Q: What chemical problem does this site on the DUF2190 family protein from Mycobacteriales pose?

A: A binder has to cover strands and loops that mix acidic side chains, polar groups and exposed hydrophobic patches, replacing water without stranding a charge. Nothing here is measured in a lab: both the structures and the effects of swaps are computed.

Q: The target sequence is: MGIYNNECIPLYDDGDNITFKASVAVSGKRFVDIANTGQDATSGTFVAALPTAGGKTVGVAAYDAPAGNLFNAIRGRGVVVPVVAGAAVTAGAEVQVDATGAVIPLASGVAVGRAYTAATASGAECFVSLY

The starting helical minibinder is: HSRRERLFERLLRNMPYLSGPMREAMEYEFDRFMRRAMRRQQQGQRQSRAERNFRQFLEAQYRELLQRGNREEARQLRRFIREFFEQ

A model of the two together, with the target as the first chain:
């Protein structure tokens, strides 16, 4: 029953977390964005969704969460976290997100951080220093 | 068991209607906080950020319990927050 595994453990600074309600299932070590609804009108909880490819984000999911559940997202400039790559990433490269919240090398999208380690292929992990 | 562990165990015993996923999230966040608190204590650092991260998760959980009509669980959680972070 351990559906909240896949923990994103920061290397140095823990970062300031924001609690979101997942609008769809989220996986730890992937970026999330604010959902179109923004905030649950009754509880006041911010609602998270998967990001737009190449888009802006609000943080990295700290662990897995099913849709409708609360989770913490990690944020903070310079916080170094493990993240899933959606393609090969070279150490030192700036990265953007794909639609699953994984990182890929920066192209025309918004940079979300800089890789401190390489990922050899889609599905591998790299450490990213968050912008 | 430390004081904070005993408080958390009591909280969960007093929340019989807490859904499985909500219980797992609370257990995970408690474990996450305790691991980080121990690391920072060993390093002689303040625990303020780990406490802020855990507290704001619990406050969001409180609002969700109220929204779902779990008023007794919400009351127990509010009491826990006060006792857990009281210095």
């Amino acid at each position: 029953m351990g559906i909240y595994n896949n923990e994103c453990i920061p290397l140095y600074d823990d970062g300031d977390n924001i609690t979101f309600k997942a609008s769809v299932a989220v996986s730890g070590k992937r970026f999330v964005d604010i959902a179109n609804t923004g905030q649950d009108a009754t509880s006041g909880t911010f609602v998270a969704a998967l990001p737009t490819a190449g888009g802006k984000t609000v943080g990295v999911a700290a662990y897995d969460a099913p849709a409708g559940n609360l989770f913490n997202a990690i944020r903070g400039r310079g916080v170094v976290v493990p993240v899933v790559a959606g393609a090969a990433v070279t150490a030192g490269a700036e990265v953007q997100v794909d639609a699953t919240g994984a990182v890929i090398p920066l192209a025309s999208g918004v940079a979300v951080g800089r890789a401190y380690t390489a990922a050899t292929a889609s599905g591998a992990e790299c450490f990213v220093s968050l912008y | 068991h430390s004081r904070r562990e005993r408080l958390f165990e009591r909280l969960l015993r007093n929340m019989p209607y807490l859904s499985g996923p909500m219980r797992e999230a609370m257990e995970y966040e408690f474990d996450r906080f305790m691991r980080r608190a121990m690391r920072r204590q060993q390093q002689g650092q303040r625990q303020s950020r780990a406490e802020r991260n855990f507290r704001q998760f619990l406050e969001a959980q409180y609002r969700e319990l109220l929204q779902r009509g779990n008023r007794e669980e919400a009351r127990q959680l509010r009491r826990f927050i006060r006792e857990f972070f009281e210095q």

What happens to the binder with A50M, Q61E and E64L?

A: This mutant ranks worse and has no reliable pose, so the start remains the parent sequence. Binder E64 originally forms a salt bridge with target K21 and a hydrogen bond with target S43, neither possible for leucine. Q61E also puts a charge where glutamine lay against target L70. Either could contribute.

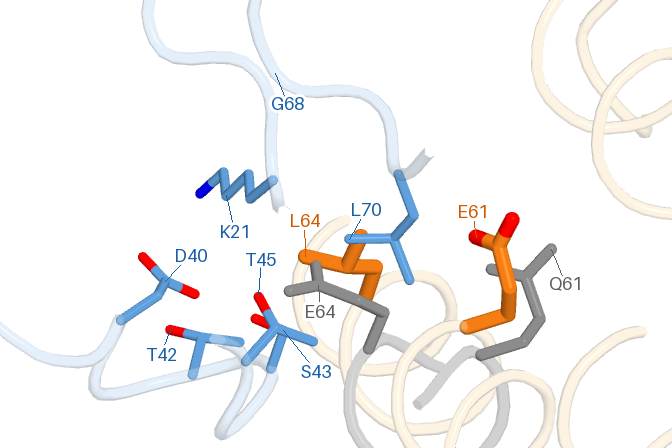
E64L and Q61E near target K21, S43 and L70, with old side chains gray, new ones orange and target residues blue. In every panel, a dashed line is a polar contact in that particular model; the text follows the consensus of the predictions, so the two can differ.

Q: What about E24H with D31R?

A: The modelled interaction gets stronger, and this becomes the parent sequence. Binder E24 only grazed target M1, whereas H24 packs against target N5, E7 and Y63 and hydrogen-bonds to that glutamate. Binder R31 adds a salt bridge to it. Removing two acids near target E7 makes chemical sense, though the pose also shifts and some older salt bridges go.

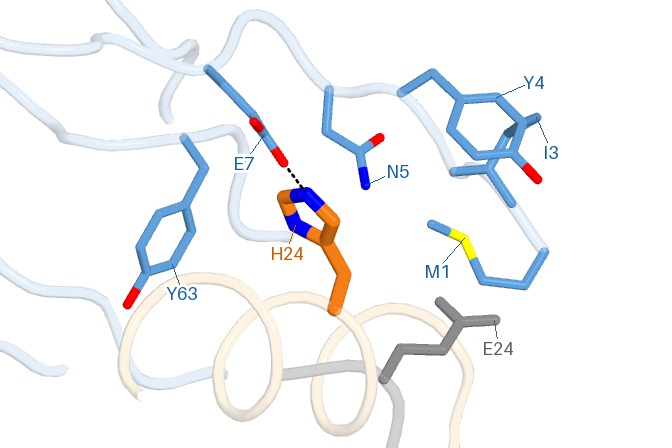
E24H beside target N5, E7 and Y63.

Q: And R39K, R49E and R68M?

A: They rank far worse, with no trustworthy placement. Binder R68 had hydrogen-bonded to target N69 and the backbone of target G68, which methionine cannot reproduce. Binder R39 and R49 had only brushed target D13 and D16, respectively, but R49E may bring repulsion to that acidic stretch.

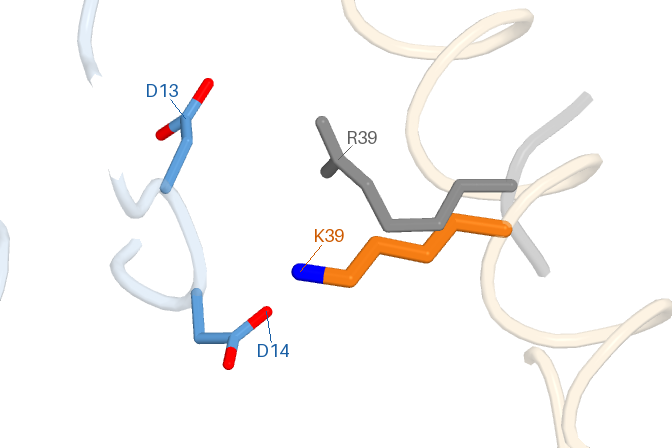
R39K near target D13 and D14.

Q: How do A25G and R32M fare?

A: The pair underperforms in silico and is dropped. Glycine removes the methyl group that rested on target Y63. Methionine gives up arginine's hydrogen bond and packing with target N17, and just skims target P10. Contacts gained elsewhere apparently do not compensate.

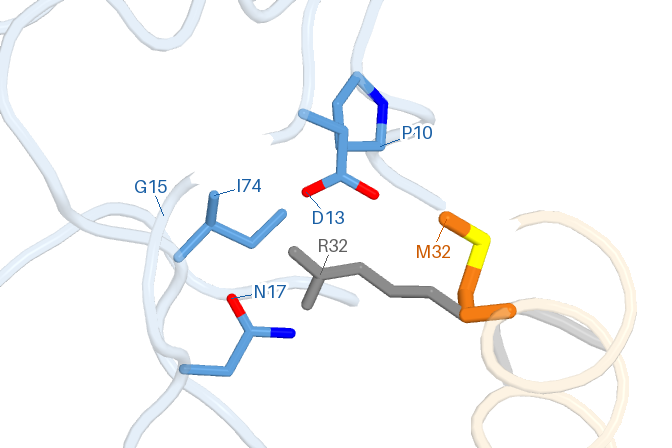
R32M near target P10 and N17.

Q: What do Y28G, E29Q and E64L do?

A: They are predicted to destabilize the complex greatly, leaving the pose uncertain. Binder Y28 had packed against target E7, A62 and Y63 and hydrogen-bonded to the backbone of target C8. Glycine removes that whole side chain. The other swaps alter binder E29's hydrogen bonds to target Y63 and N72 and remove the bridge to target K21, so blame is hard to assign.

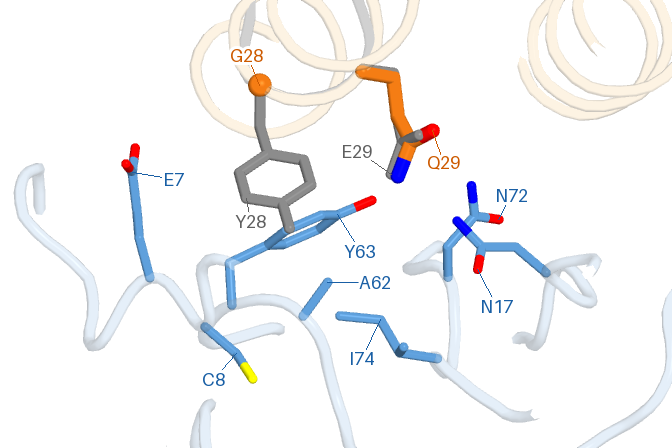
Y28G and E29Q laid onto the earlier pose, near target E7, Y63 and N72.

Q: What about R36Y with E64Q?

A: This mutant ranks far worse and finds no dependable pose. Binder R36 had donated a hydrogen bond to the backbone of target G15, which a rigid tyrosine may not reach. Glutamine keeps roughly the shape of binder E64 but lacks the charge that paired with target K21.

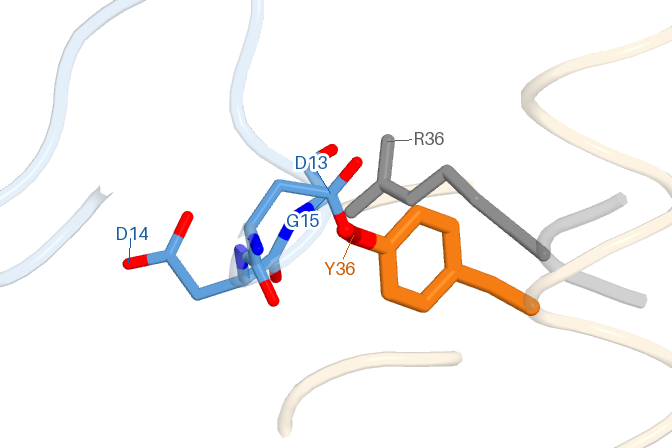
R36Y beside target D13, D14 and G15.

Q: And Y28W, Q61Y and R63N?

A: The modelled interaction gets much weaker, with no clear docking. Tryptophan is bulkier than binder Y28 and lacks its hydroxyl, so it may fit poorly by target C8 and Y63. Asparagine may be too short for binder R63's hydrogen bond to the backbone of target S43. Binder Q61 had little contact to lose.

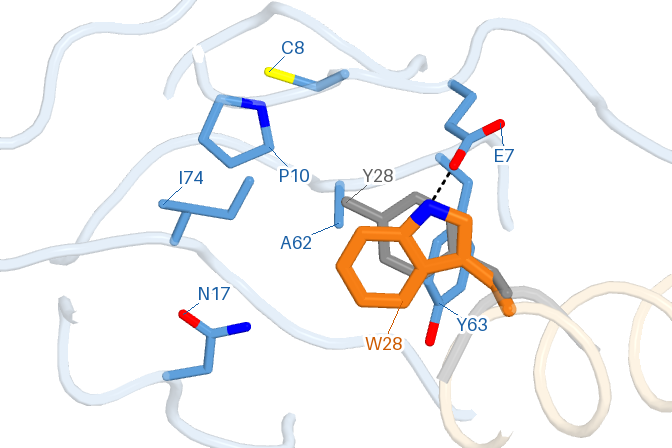
Y28W among target E7, C8, A62 and Y63.

Q: How does Y28R with R52Y turn out?

A: It underperforms badly in silico, and its placement is unresolved. Arginine might seem suited to target E7, but it replaces an aromatic ring that also covered target A62 and Y63. Binder R52 had no lasting contact, which makes the lost ring the likelier cause.

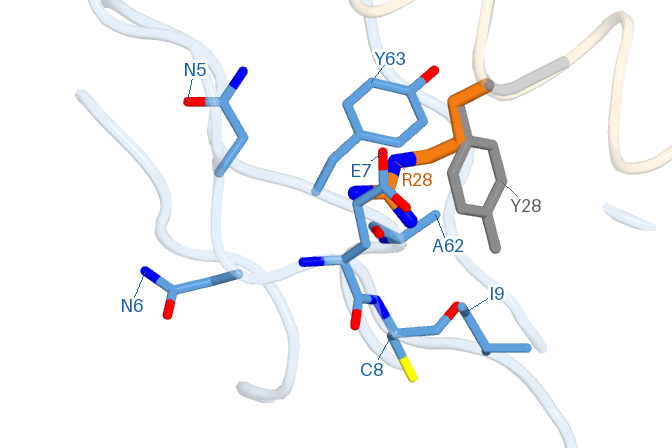
Y28R laid onto the earlier pose, near target E7, A62 and Y63.

Q: What comes of E29N, R32M and R40H?

A: Together they rank better and form the new parent sequence. Binder N29 keeps the hydrogen bond to target N72, M32 packs against target N17, and H40 makes no steady contact. Binder Y28 gains packing on target N17 and N72, and binder F57 on target L70. R32M has now appeared in both a loss and a gain, so its effect may depend on its neighbours.

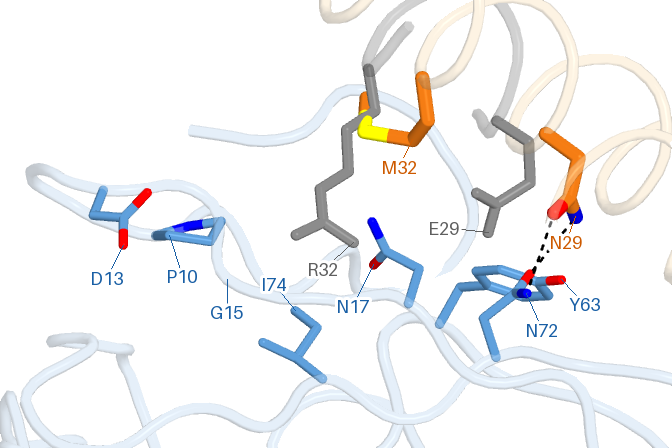
R32M and E29N near target N17, Y63 and N72.

Q: What about N29F and E64R?

A: The prediction is a large destabilization, with no settled pose. Phenylalanine cannot keep binder N29's hydrogen bond to target N72. E64R puts a positive charge where an acid paired with target K21, probably an unwelcome reversal despite nearby target D40.

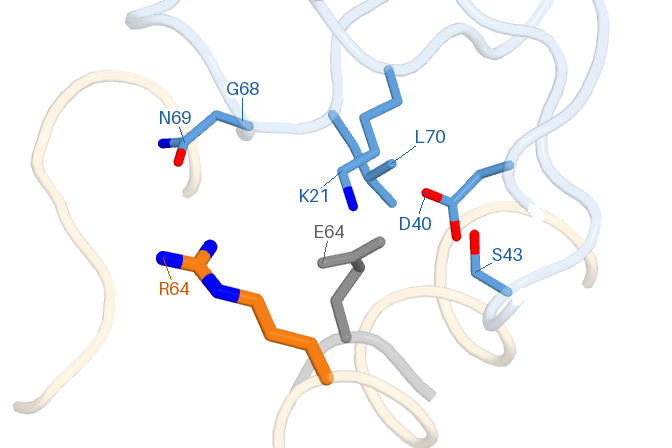
E64R laid onto the earlier pose, near target K21, D40 and S43.

Q: And R36Q with R46H?

A: The ranking is essentially unchanged, and the parent sequence stays. Binder position 36 loses its hydrogen bond to the backbone of target G15, and position 46 its salt bridge to target D13. Binder N53 gains a hydrogen bond to target D16, which may offset them.

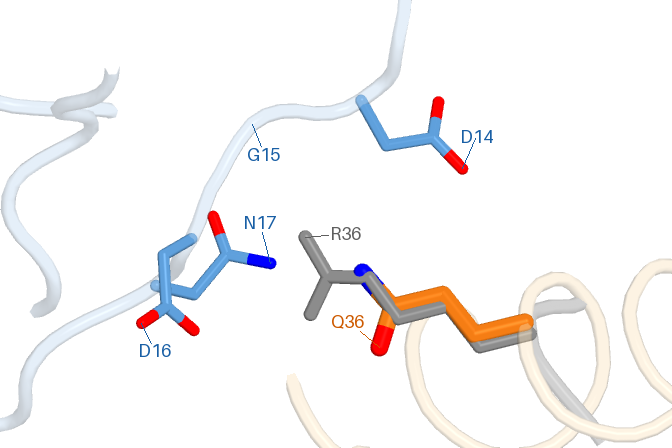
R36Q beside target D14, G15 and N17.

Q: What do A37M and N53D do?

A: They are predicted to stabilize the complex and are carried forward. Binder position 37 stays off the interface. Binder D53, where asparagine made only glancing contact, packs on target N17 and hydrogen-bonds to its backbone. It sits near the like charge of target D16, but binder R52 now bridges to that acid, perhaps easing the repulsion. Binder Q56 also engages target T19.

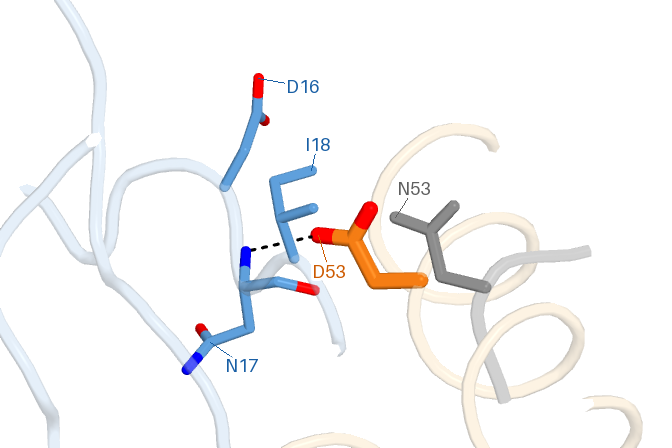
N53D beside target D16, N17 and I18.

Q: How about E27V, R49K and R68H?

A: The mutant ranks far worse. Binder E27 had packed on target M1 and Y4 and hydrogen-bonded to the backbone of target G2, while valine holds no steady contact. Binder H68 loses the bond to the backbone of target G68. Binder K49 preserves the bridge to target D16, so the other two swaps look more responsible.

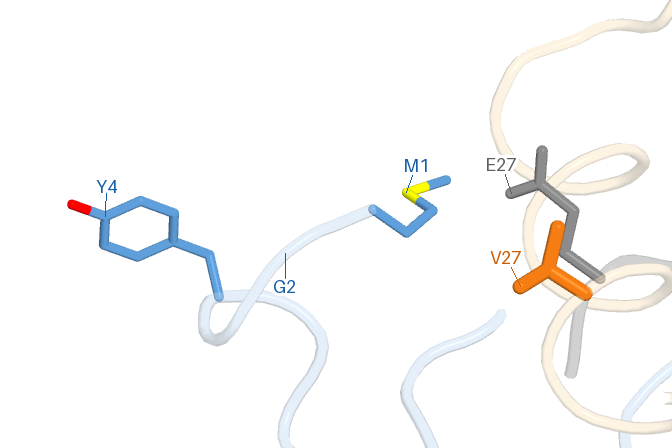
E27V near target M1, G2 and Y4.

Q: And H40R with R68Q?

A: The modelled interaction weakens sharply. In the parent sequence, H40 now hydrogen-bonds to target D14 and R68 to the backbone of target G68. Neither replacement keeps a steady contact, so adding positive charge by the acidic loop does not guarantee a salt bridge.

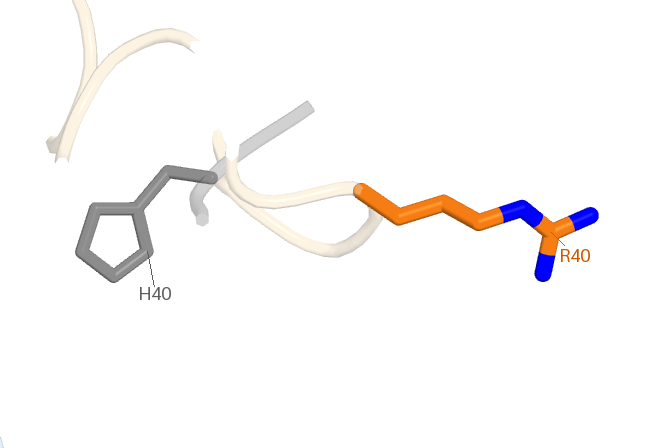
H40R with the old binder laid onto the new pose and no target residue close enough to draw.

Q: What happens with R23F, R35Q and Q56L?

A: This combination underperforms in silico. Binder Q56 had packed on target T19 and hydrogen-bonded to its backbone, and leucine does neither. Binder D53 also loses its hold on target N17, suggesting that the patch loosens together. Binder positions 23 and 35 had only marginal contacts.

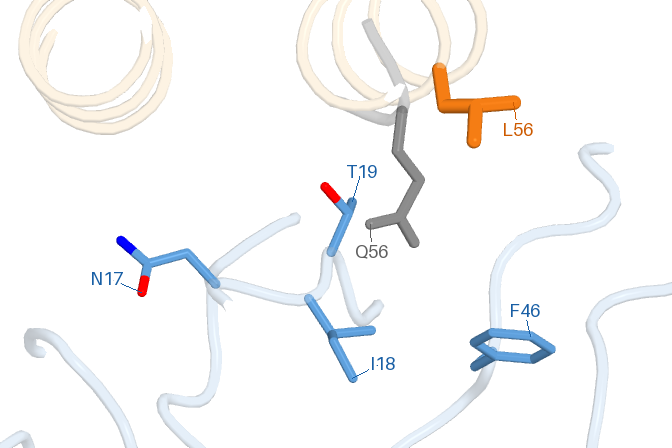
Q56L near target N17, I18 and T19.

Q: What about H24A, A25R and E64K?

A: They rank far worse. The pose shifts: binder A24 meets target L70, where histidine had packed on target I3, Y4 and Y63, and binder K64 has no steady partner. Binder R25 does bridge to target D16, but an attractive new contact may mean little when established ones disappear.

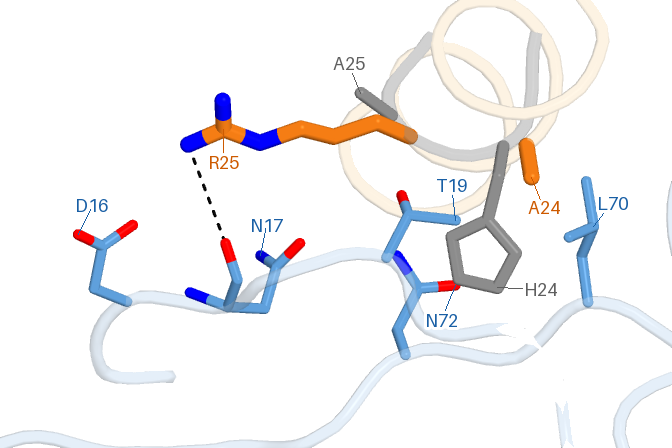
H24A and A25R near target D16, N17 and L70, with the old binder laid onto the new pose.

Q: And F57I with E64D?

A: A large destabilization is predicted. The binder shifts, with I57 keeping phenylalanine's contact with target T19 but not with target L70. Binder D64 retains the charge yet loses target K21, S43 and L70, suggesting that glutamate's extra reach matters.

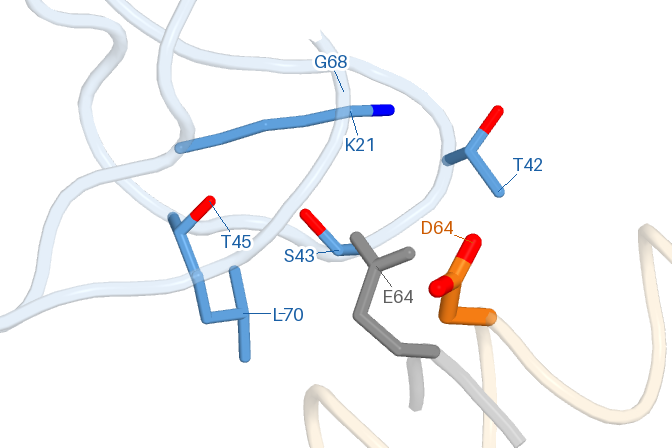
E64D near target K21, S43 and L70.

Q: How do N14R, A25G and G44P fare?

A: This mutant outperforms the parent sequence in silico and replaces it. Binder positions 14 and 44 have no steady target contact, and G25 only grazes target Y63. Binder H24 regains its hydrogen bond to target E7, and binder Y28 its bond to the backbone of target C8, while Q56 loses its bond to the backbone of target T19. The swapped residues' own contacts do not explain the gain, and A25G also appeared in an earlier loss.

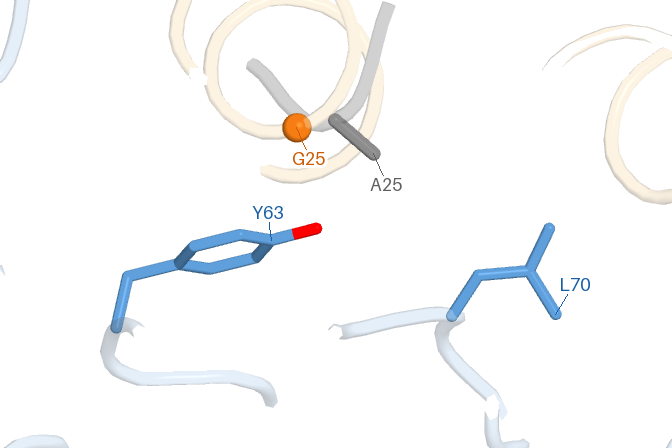
A25G near target Y63 and L70.

Q: Which design is best overall?

A: That last mutant, which ranks far better than the start and has a confidently predicted interface. It carries N14R, E24H, A25G, E29N, D31R, R32M, A37M, R40H, G44P and N53D.

Its sequence is: HSRRERLFERLLRRMPYLSGPMRHGMEYNFRMFMRRMMRHQQQPQRQSRAERDFRQFLEAQYRELLQRGNREEARQLRRFIREFFEQ

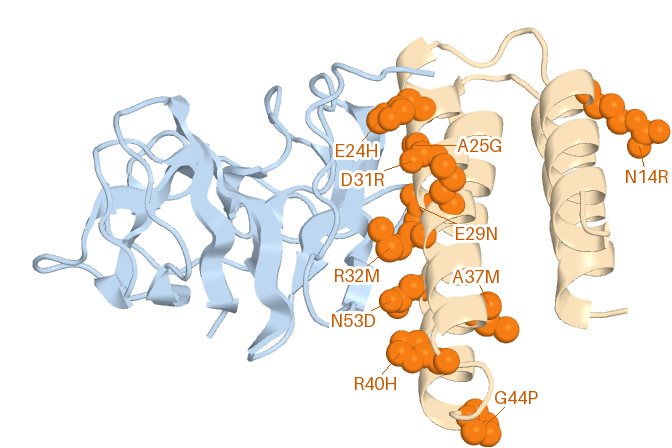
The final complex, with the target pale blue, the binder pale orange and side chains changed from the start as orange spheres.

Q: So what does this target want from a binder?

A: The predictions favor the following, though no swap is tested alone. On binder helix 2, they favor tyrosine at 28 against target E7 and Y63, with histidine at 24 and arginine at 31 also engaging that glutamate. A small polar residue at binder 29 serves target N72.

Target D13, D14 and D16 are met by binder arginines at 35, 36, 39, 46, 49 and 52, though those at 36 and 46 appear replaceable. On binder helix 3, the predictions favor aspartate at 53 for the backbone of target N17, phenylalanine at 57 over target T19 and L70, glutamate at 64 for target K21, and arginine at 68 for the backbone of target G68.

Avoid replacing binder Y28, E64 or R68, since every mutant that does so ranks worse, and be wary of trading backbone hydrogen bonds for hydrophobic side chains.